The binder covered a surface of helix, strand and loop, rich in aromatic side chains, on an RDAC family protein from Traorella. All structures and effects described here were computed, with each design judged at its predicted interface, and none was measured.

The target sequence was: MAEINFSHIFDINQLFKKKEIDYSIHLFGGCSSCGAYLICEGETVERKQLEAIMNDYFKEKWLKVHLSDDLSLSVESLLK

The starting binder, an antibody Fv, was: VH: QVQLVQSGAEVKKPGSSVKVSCKASGYTFSLYPINWVRQAPGQGLEWMGEILPLFDAVYYNEKFKAKATITADKSTSTAYMELSSLRSEDTAVYYCARIDHPDSIGLGYWGQGTTVTVSS VL: DIQMTQSPSSLSASVGDRVTITCRASQDVGSLLNWYQQKPGKAPKLLIYYAGYLASGVPSRFSGSGSGTDFTFTISSLQPEDIATYFCQQIDSSPWTFGGGTKVEIK

Co-folded model of the target and the binder:
Amino acid sequence: MAEINFSHIFDINQLFKKKEIDYSIHLFGGCSSCGAYLICEGETVERKQLEAIMNDYFKEKWLKVHLSDDLSLSVESLLK
Amino acid sequence: QVQLVQSGAEVKKPGSSVKVSCKASGYTFSLYPINWVRQAPGQGLEWMGEILPLFDAVYYNEKFKAKATITADKSTSTAYMELSSLRSEDTAVYYCARIDHPDSIGLGYWGQGTTVTVSS
Amino acid sequence: DIQMTQSPSSLSASVGDRVTITCRASQDVGSLLNWYQQKPGKAPKLLIYYAGYLASGVPSRFSGSGSGTDFTFTISSLQPEDIATYFCQQIDSSPWTFGGGTKVEIK
């Protein structure tokens, strides 16, 4: 099952900070099997741009994320 | 400034219930989970569960799933935890807490705690 | 559940001493470990997150290190205001679990 965990959360938030992107990624459910979502902390960025940045990171993990209009994330495995 | 203010101390008899409140301010309440942590006298800390008001979603530590019911009211920015069928072992300080900041996954904001004492 | 074994359970040291507290996880938790300070009658205060990062406003005399199963928390020069109980917490796997605490006192 494709899942996001707190190590991914930490890395993406560091990446956003490094790129001066005023968003944060969060995980709910106390476990890696629960949903992830973004919070916009400042200026908006195009969802497709945010998605591309995150997927550049996640491809090394054989994962792909999709960012919905409500800033929720879904994840799929690139391993089939 | 993020602030979590809890309801006052409670003294209860075995078999009764109690509902503890946690009023949040200084941030967008719906966007951050509220966590509940207990500390029995002279003991360490136990994570009980969390609620994310955005999705009205609750996730429990299985140990407490039959004891605790966690809810939230977005209109008042208040989280609640109800403890049922109280026993003397439920005597503890109960805290609500929130993460520190986006790249920190540690609990940086805490309520002052609510002491619940269960005695006959 | 992941068990967090913290040692020592208590210690006494003099002002200016280096204090070291250890925390061992029953399984690999990566770097997903936090440290808290709790003074009597007060809520815990986050000091260290992700094994070694200082929380905002935390003095630099506090530090953390380790990964996997073995973690260390250090106060480089103990101050009178550091009298407290210190807890580690893993957040790798639900339920998130805390160590039993280390009570630090001044001689």
């Amino acid at each position: 099952m494709a899942e996001i965990n707190f190590s991914h959360i930490f890395d993406i938030n560091q990446l956003f900070k490094k790129k001066e992107i005023d968003y944060s990624i969060h995980l709910f459910g106390g476990c890696s099997s629960c949903g992830a979502y973004l919070i916009c902390e400042g200026e908006t960025v195009e969802r497709k741009q945010l998605e591309a940045i995150m997927n550049d990171y996640f491809k090394e993990k054989w994962l792909k994320v999709h960012l919905s209009d409500d800033l929720s994330l879904s994840v799929e495995s690139l391993l089939k | 400034q993020v602030q979590l203010v809890q309801s006052g101390a409670e003294v209860k008899k075995p078999g009764s219930s109690v509902k503890v409140s946690c009023k949040a301010s200084g941030y967008t309440f719906s966007l951050y989970p509220i966590n509940w942590v207990r500390q029995a006298p002279g003991q360490g800390l136990e994570w009980m569960g969390e609620i994310l008001p955005l999705f009205d979603a609750v996730y429990y530590n299985e140990k407490f799933k039959a004891k605790a019911t966690i809810t939230a009211d977005k209109s008042t920015s208040t989280a609640y935890m109800e403890l049922s069928s109280l026993r003397s072992e439920d005597t503890a300080v109960y805290y609500c807490a929130r993460i520190d900041h986006p790249d920190s996954i540690g609990l940086g904001y805490w309520g002052q705690g609510t002491t619940v004492t269960v005695s006959s | 559940d992941i068990q967090m074994t913290q040692s020592p359970s208590s210690l006494s040291a003099s002002v200016g001493d280096r204090v070291t507290i250890t925390c061992r996880a029953s399984q690999d938790v990566g770097s997903l470990l936090n440290w808290y300070q709790q003074k009597p009658g007060k809520a815990p205060k986050l000091l260290i997150y992700y094994a070694g990062y200082l929380a905002s406003g935390v003095p630099s005399r506090f530090s953390g290190s380790g990964s996997g199963t073995d973690f260390t928390f250090t106060i480089s020069s103990l101050q009178p205001e550091d009298i407290a109980t210190y807890f580690c917490q893993q957040i790798d796997s639900s339920p998130w679990t805390f160590g039993g605490g280390t009570k630090v006192e001044i001689k």

Residues are numbered sequentially along each chain. Binder residues are marked VH or VL, and unmarked ones belong to the target. At the outset, VH CDR-H1 lay against His26, Tyr37 and Ile39, CDR-H2 gathered around Phe28, and CDR-H3 and the VL loops faced the helix bearing Phe6 and Phe10. Each candidate was built on and compared with the baseline, the best design up to that point.

The first candidate, VL S94N, replaced a CDR-L3 serine that had no persistent contact with the target. Introduced into the binder, it gave a predicted affinity that was essentially conserved. The asparagine only grazed Gly29 and Cys31, probably too lightly to matter, although VH Tyr59 also reached Cys34. The baseline stayed as it was.

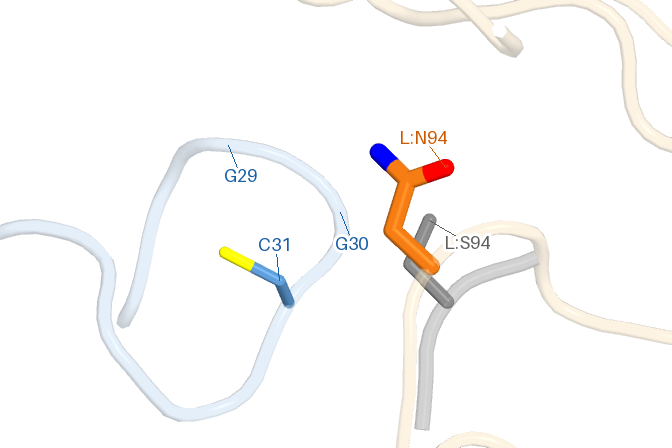
VL S94N near target Gly29, Gly30 and Cys31, with the old side chain in gray, the new one in orange and target residues in blue. In every panel, a dashed line is a polar contact in that particular model; a bond that most other predictions lack is treated as absent in the text.

VH A57L enlarged a CDR-H2 alanine that rested against Phe28. Relative to the baseline, it was predicted to bind better, and it was carried forward. The leucine met the same ring, and nearby VH Phe55 gained contact with Tyr37. A longer aliphatic side chain probably buried more of the exposed phenylalanine than a methyl group could.

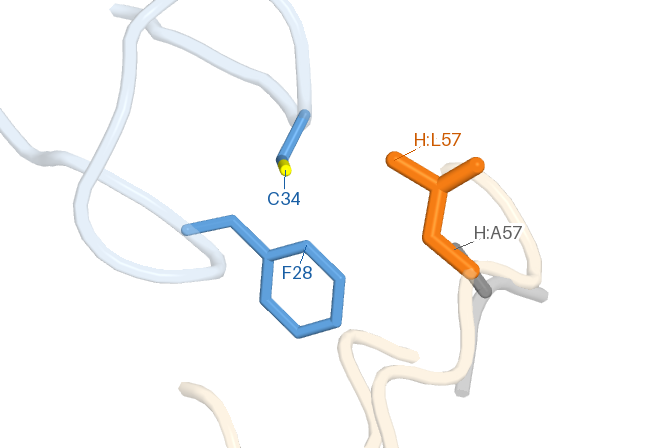
VH A57L beside target Phe28 and Cys34.

VL Y53R exchanged a CDR-L2 tyrosine lying against Phe10. The computed outcome was a less stable complex, and the substitution was set aside. Arginine still reached Phe10, but its flexible, charged side chain may have been a poorer partner for the ring in this setting.

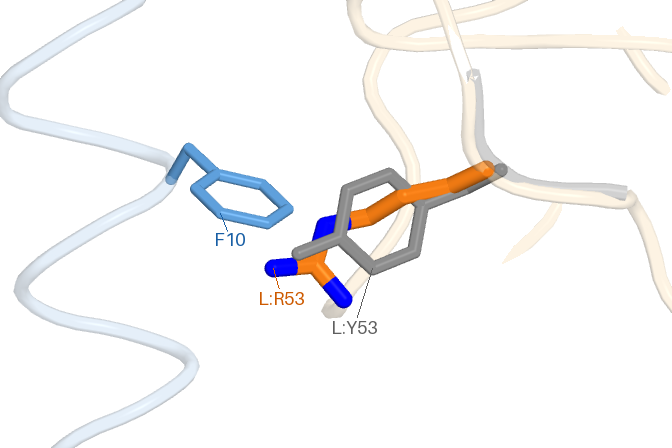
VL Y53R beside target Phe10.

The next candidate was VH L31R/L57A/I105V. In CDR-H1, VH Leu31 touched Ile39 and hydrogen-bonded through its backbone to Tyr37, while VH Leu57 covered Phe28 and VH Ile105, in CDR-H3, met Phe6. The sequence was predicted to bind more loosely and was dropped. All three positions kept their partners, but VH Tyr32 lost Ile39 and VH Tyr59 lost Phe28. Undoing the favorable VH A57L probably contributed, and the effects of the other two substitutions could not be separated.

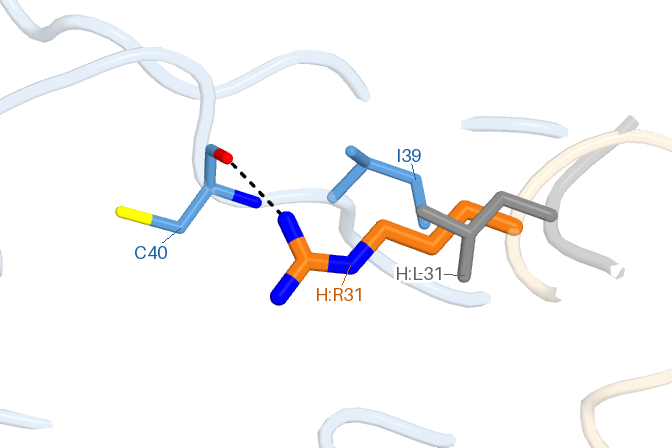
VH L31R beside target Ile39 and Cys40.

VH H101L altered a CDR-H3 histidine with no lasting hold on the target. Set against the baseline, its modelled binding was superior, and it was adopted. The leucine settled against Ile9 and His26, apparently filling a largely nonpolar space between helix and strand. VH Ile99 also gained Phe6, and VL Leu32 and VL Tyr50 reached Asn5 and Ser7. The improvement came despite some losses, including the salt bridge from VH Asp103 to Lys17.

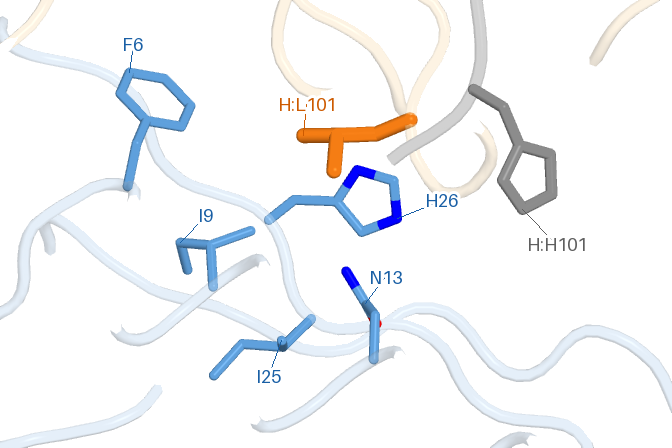
VH H101L among target Phe6, Ile9, Asn13, Ile25 and His26.

VH I99M was then combined with VL Y53R/D92F. VH Ile99 touched Phe6 and VL Tyr53 touched Phe10, whereas VL Asp92 in CDR-L3 had no regular partner. Together the substitutions improved the predicted affinity, and all three entered the baseline. Methionine and arginine kept the respective contacts, and the phenylalanine brushed Asn5. Since VL Y53R had been unfavorable alone on an earlier baseline, the gain plausibly came from a closer methionine fit or the replacement of the aspartate, but neither was isolated.

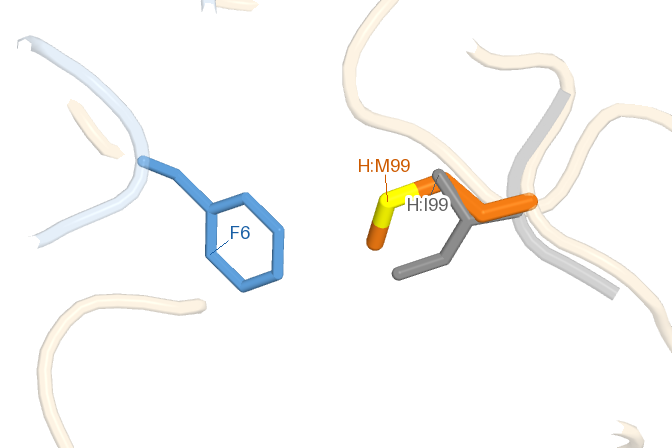
VH I99M beside target Phe6.

VH I105P replaced an isoleucine that by now spanned Phe6 and Phe10. This candidate was expected to bind worse than the baseline and was not retained. Proline kept Phe6 but lost Phe10, suggesting that its compact ring was too short to bridge the two. It may also have constrained the loop.

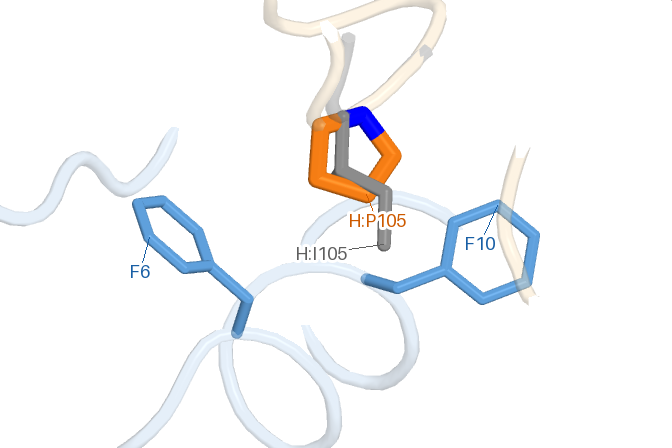
VH I105P beside target Phe6 and Phe10.

VH Y32K/I51V/P102L touched all three VH loops. VH Tyr32 lay against His26 and Ile39 and hydrogen-bonded to Glu41, VH Ile51 skimmed Phe28, and VH Pro102 rested on Asn13 and Ser24. The combination greatly destabilized the modelled complex and was rejected. Lysine kept His26 and Ile39 but, despite its charge, formed no bond to Glu41, and the valine still skimmed Phe28. VH Leu102 left the proline's partners for a backbone hydrogen bond to Lys17, while VH Leu101 bonded to Asn13 and the Lys17 salt bridge returned. CDR-H3 had probably shifted, although no single substitution could be blamed.

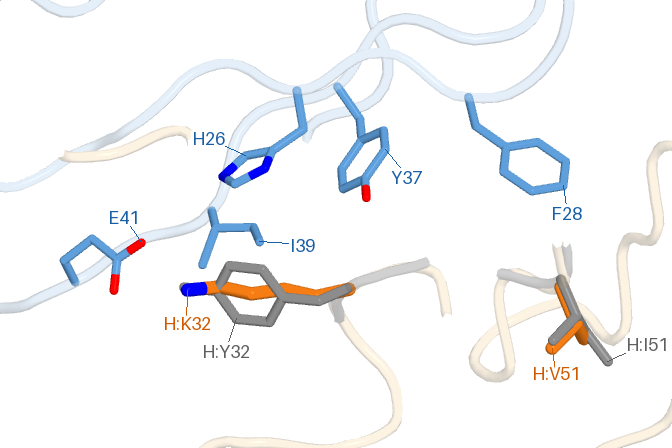
VH Y32K/I51V near target His26, Phe28, Tyr37, Ile39 and Glu41.

VH V58T added a hydroxyl at a CDR-H2 position in only marginal contact with Phe28. The sequence was predicted to bind about as tightly as the baseline, which remained in place. Threonine, similar in shape to valine, made the same slight contact, so polarity seemed to matter little here.

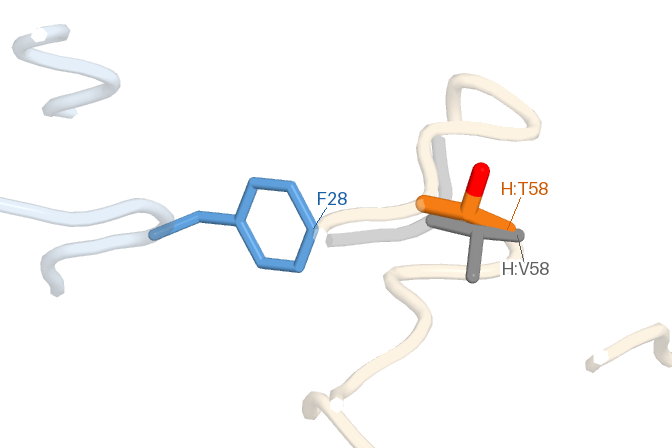
VH V58T near target Phe28.

Another candidate joined VH L52V/P102V with VL Y50M. VH Leu52 contacted Phe28 and Tyr37, VH Pro102 contacted Asn13 and Ser24, and VL Tyr50 contacted Ser7 and Phe10. Its computed binding was far inferior, and it was discarded. VH Val52 kept only Tyr37, VL Met50 kept only Phe10, and VH Val102 traded its neighbors for a backbone hydrogen bond to Gln14. VH Pro33 and VH Glu50 also lost Phe28, although VH Phe55 gained it. A disturbed enclosure of Phe28 and another rearrangement of CDR-H3 were both plausible causes.

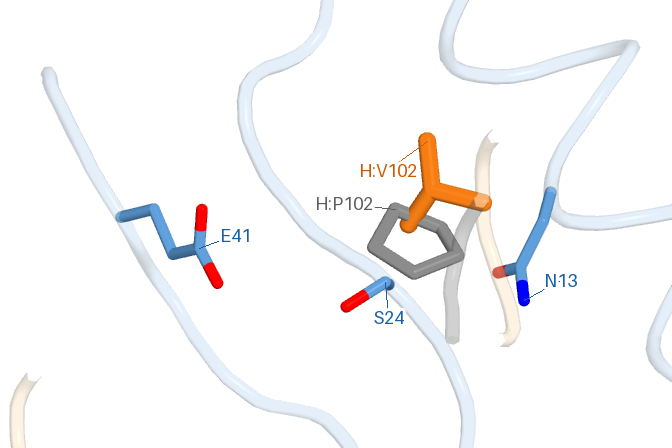
VH P102V near target Asn13, Ser24 and Glu41.

VH L101Y put an aromatic ring in place of the leucine lodged against Ile9 and His26. The predicted affinity was compromised, and leucine was kept. Tyrosine retained both partners, reached Phe6 and hydrogen-bonded to the backbone of Leu27, so the contacts did not explain the result. The site may have suited an aliphatic side chain better than a rigid, polar ring such as tyrosine or histidine.

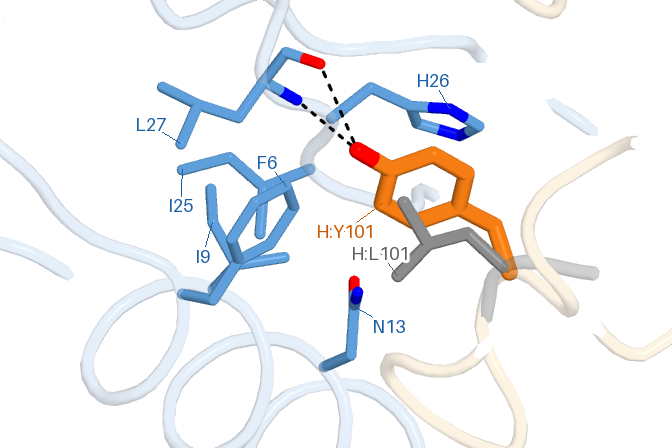
VH L101Y among target Phe6, Ile9, Asn13, Ile25, His26 and Leu27.

VH D103N neutralized a CDR-H3 aspartate that now only grazed Lys17. It was predicted to bind about the same as the baseline and was not adopted. The asparagine found no consistent partner, while VL Tyr50 gained a hydrogen bond to Ser7. The charge pairing, which came and went between models, apparently contributed little.

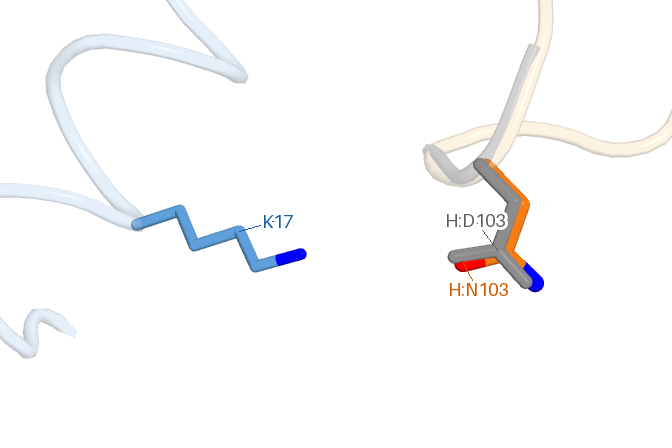
VH D103N near target Lys17.

VH Y32F was tested with VL Y50A/I91Y. VH Tyr32 engaged His26, Ile39 and Glu41, VL Tyr50 engaged Ser7 and Phe10, and VL Ile91 in CDR-L3 met Phe6. The computed outcome was a much less stable complex, and the baseline stood. VH Phe32 kept His26 and Ile39 but had no hydroxyl for Glu41, VL Ala50 lost touch with the target, and VL Tyr91 still met Phe6. Either loss, or crowding by the new tyrosine, could have been responsible, and a restored Lys17 salt bridge did not compensate.

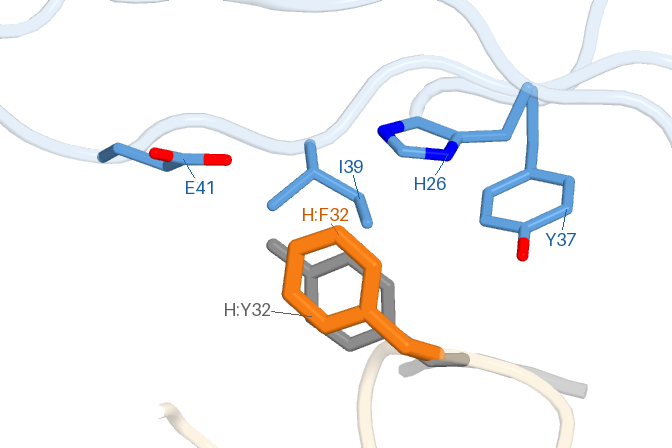
VH Y32F beside target His26, Tyr37, Ile39 and Glu41.

VH L31I swapped the leucine that touched Ile39 and bonded through its backbone to Tyr37 for its isomer. The sequence was predicted to bind more loosely and was not kept. Both interactions persisted and the Lys17 salt bridge reappeared, so the contacts offered no explanation. Branching closer to the backbone may have made a poorer fit.

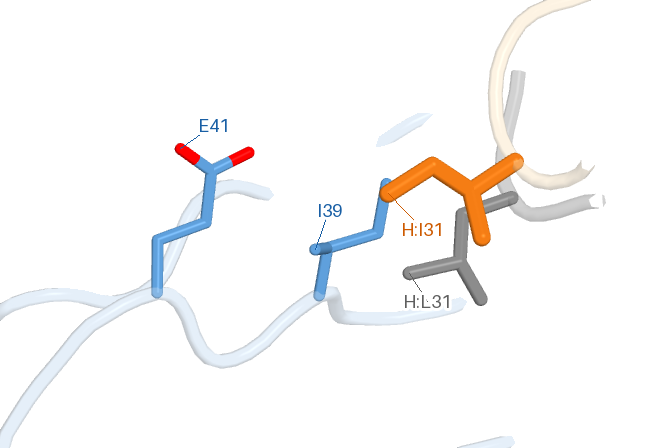
VH L31I beside target Ile39 and Glu41.

VH D103N/I105L was combined with VL S94T. VH Asp103 lay at the fringe of Lys17, VH Ile105 spanned Phe6 and Phe10, and VL Ser94 brushed Gly30. Set against the baseline, the candidate showed superior predicted binding, and all three substitutions were carried forward. Leucine held both rings, threonine lightly touched Gly29 and Gly30, and asparagine again had no partner. VH Tyr59 gained Cys34, while VL Tyr49 lost Phe10. As VH D103N alone had been neutral, the benefit probably arose from the leucine, the threonine or both.

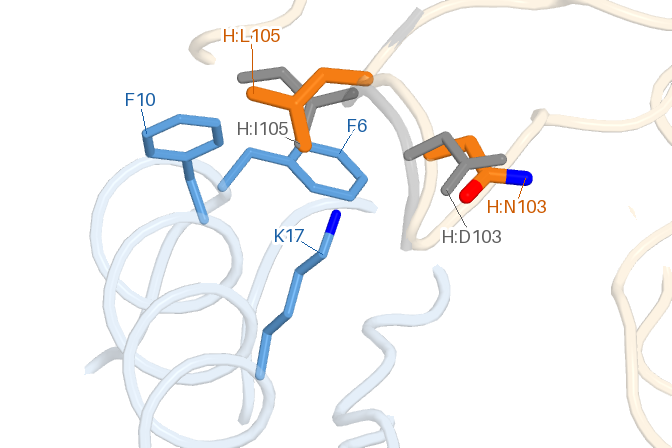
VH D103N/I105L near target Phe6, Phe10 and Lys17.

VH L31G/L57A/L101H replaced the leucines facing Ile39, Phe28, and Ile9 with His26, respectively. The predicted affinity was severely compromised, and the candidate was rejected. Glycine preserved the backbone bond to Tyr37 but lost Ile39, alanine still touched Phe28, and histidine again failed to engage. Two of these substitutions reversed individually favorable ones, so lost hydrophobic burial was the likely cause.

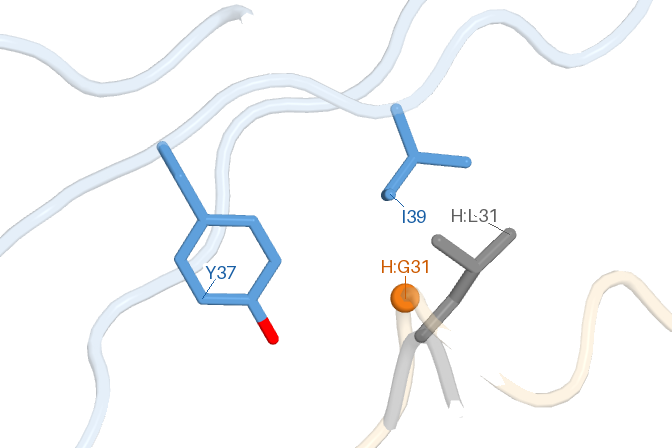
VH L31G beside target Tyr37 and Ile39.

The best design overall carried VH A57L/I99M/H101L/D103N/I105L and VL Y53R/D92F/S94T. It had a confidently modelled interface and was predicted to bind far better than the starting Fv.

Its sequence was: VH: QVQLVQSGAEVKKPGSSVKVSCKASGYTFSLYPINWVRQAPGQGLEWMGEILPLFDLVYYNEKFKAKATITADKSTSTAYMELSSLRSEDTAVYYCARMDLPNSLGLGYWGQGTTVTVSS VL: DIQMTQSPSSLSASVGDRVTITCRASQDVGSLLNWYQQKPGKAPKLLIYYAGRLASGVPSRFSGSGSGTDFTFTISSLQPEDIATYFCQQIFSTPWTFGGGTKVEIK

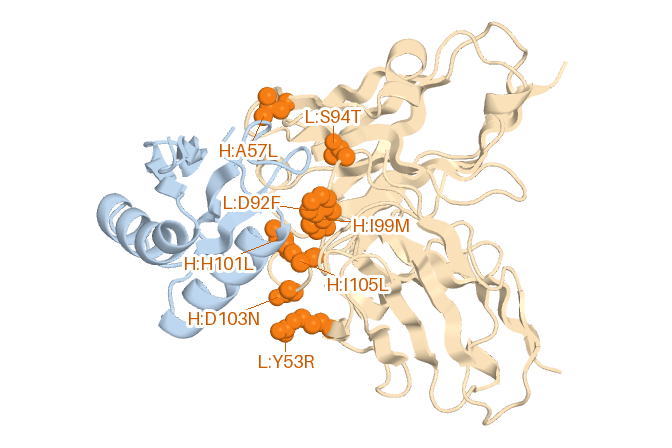
The final complex, with the target in pale blue, the binder in pale orange and side chains that differ from the start as orange spheres.

Taken together, the predictions favored well-fitted hydrophobic cover of this target. The clearest evidence was for leucine at VH 57 over Phe28, at VH 101 against Ile9 and His26, and at VH 31 against Ile39. On the helix, the preferred design surrounded Phe6 with VH Met99, VL Leu32, VL Ile91 and VL Trp96, and had an aliphatic side chain at VH 105 long enough to reach Phe10 as well. Combined substitutions gave less direct support for keeping VH Tyr32 with its hydroxyl toward Glu41, VH Leu52 against Phe28 and Tyr37, VH Pro102 against Asn13 and Ser24, and VL Tyr50 over Phe10.

The predictions disfavored shrinking these side chains, placing proline at VH 105, isoleucine at VH 31 or a polar ring at VH 101. Arginine at VL 53 was unfavorable alone and was retained only as part of a combination. Modest changes at VH 58, VH 103 and VL 94 were tolerated, and neither the Lys17 salt bridge nor additional hydrogen bonds appeared to make up for a poorer fit.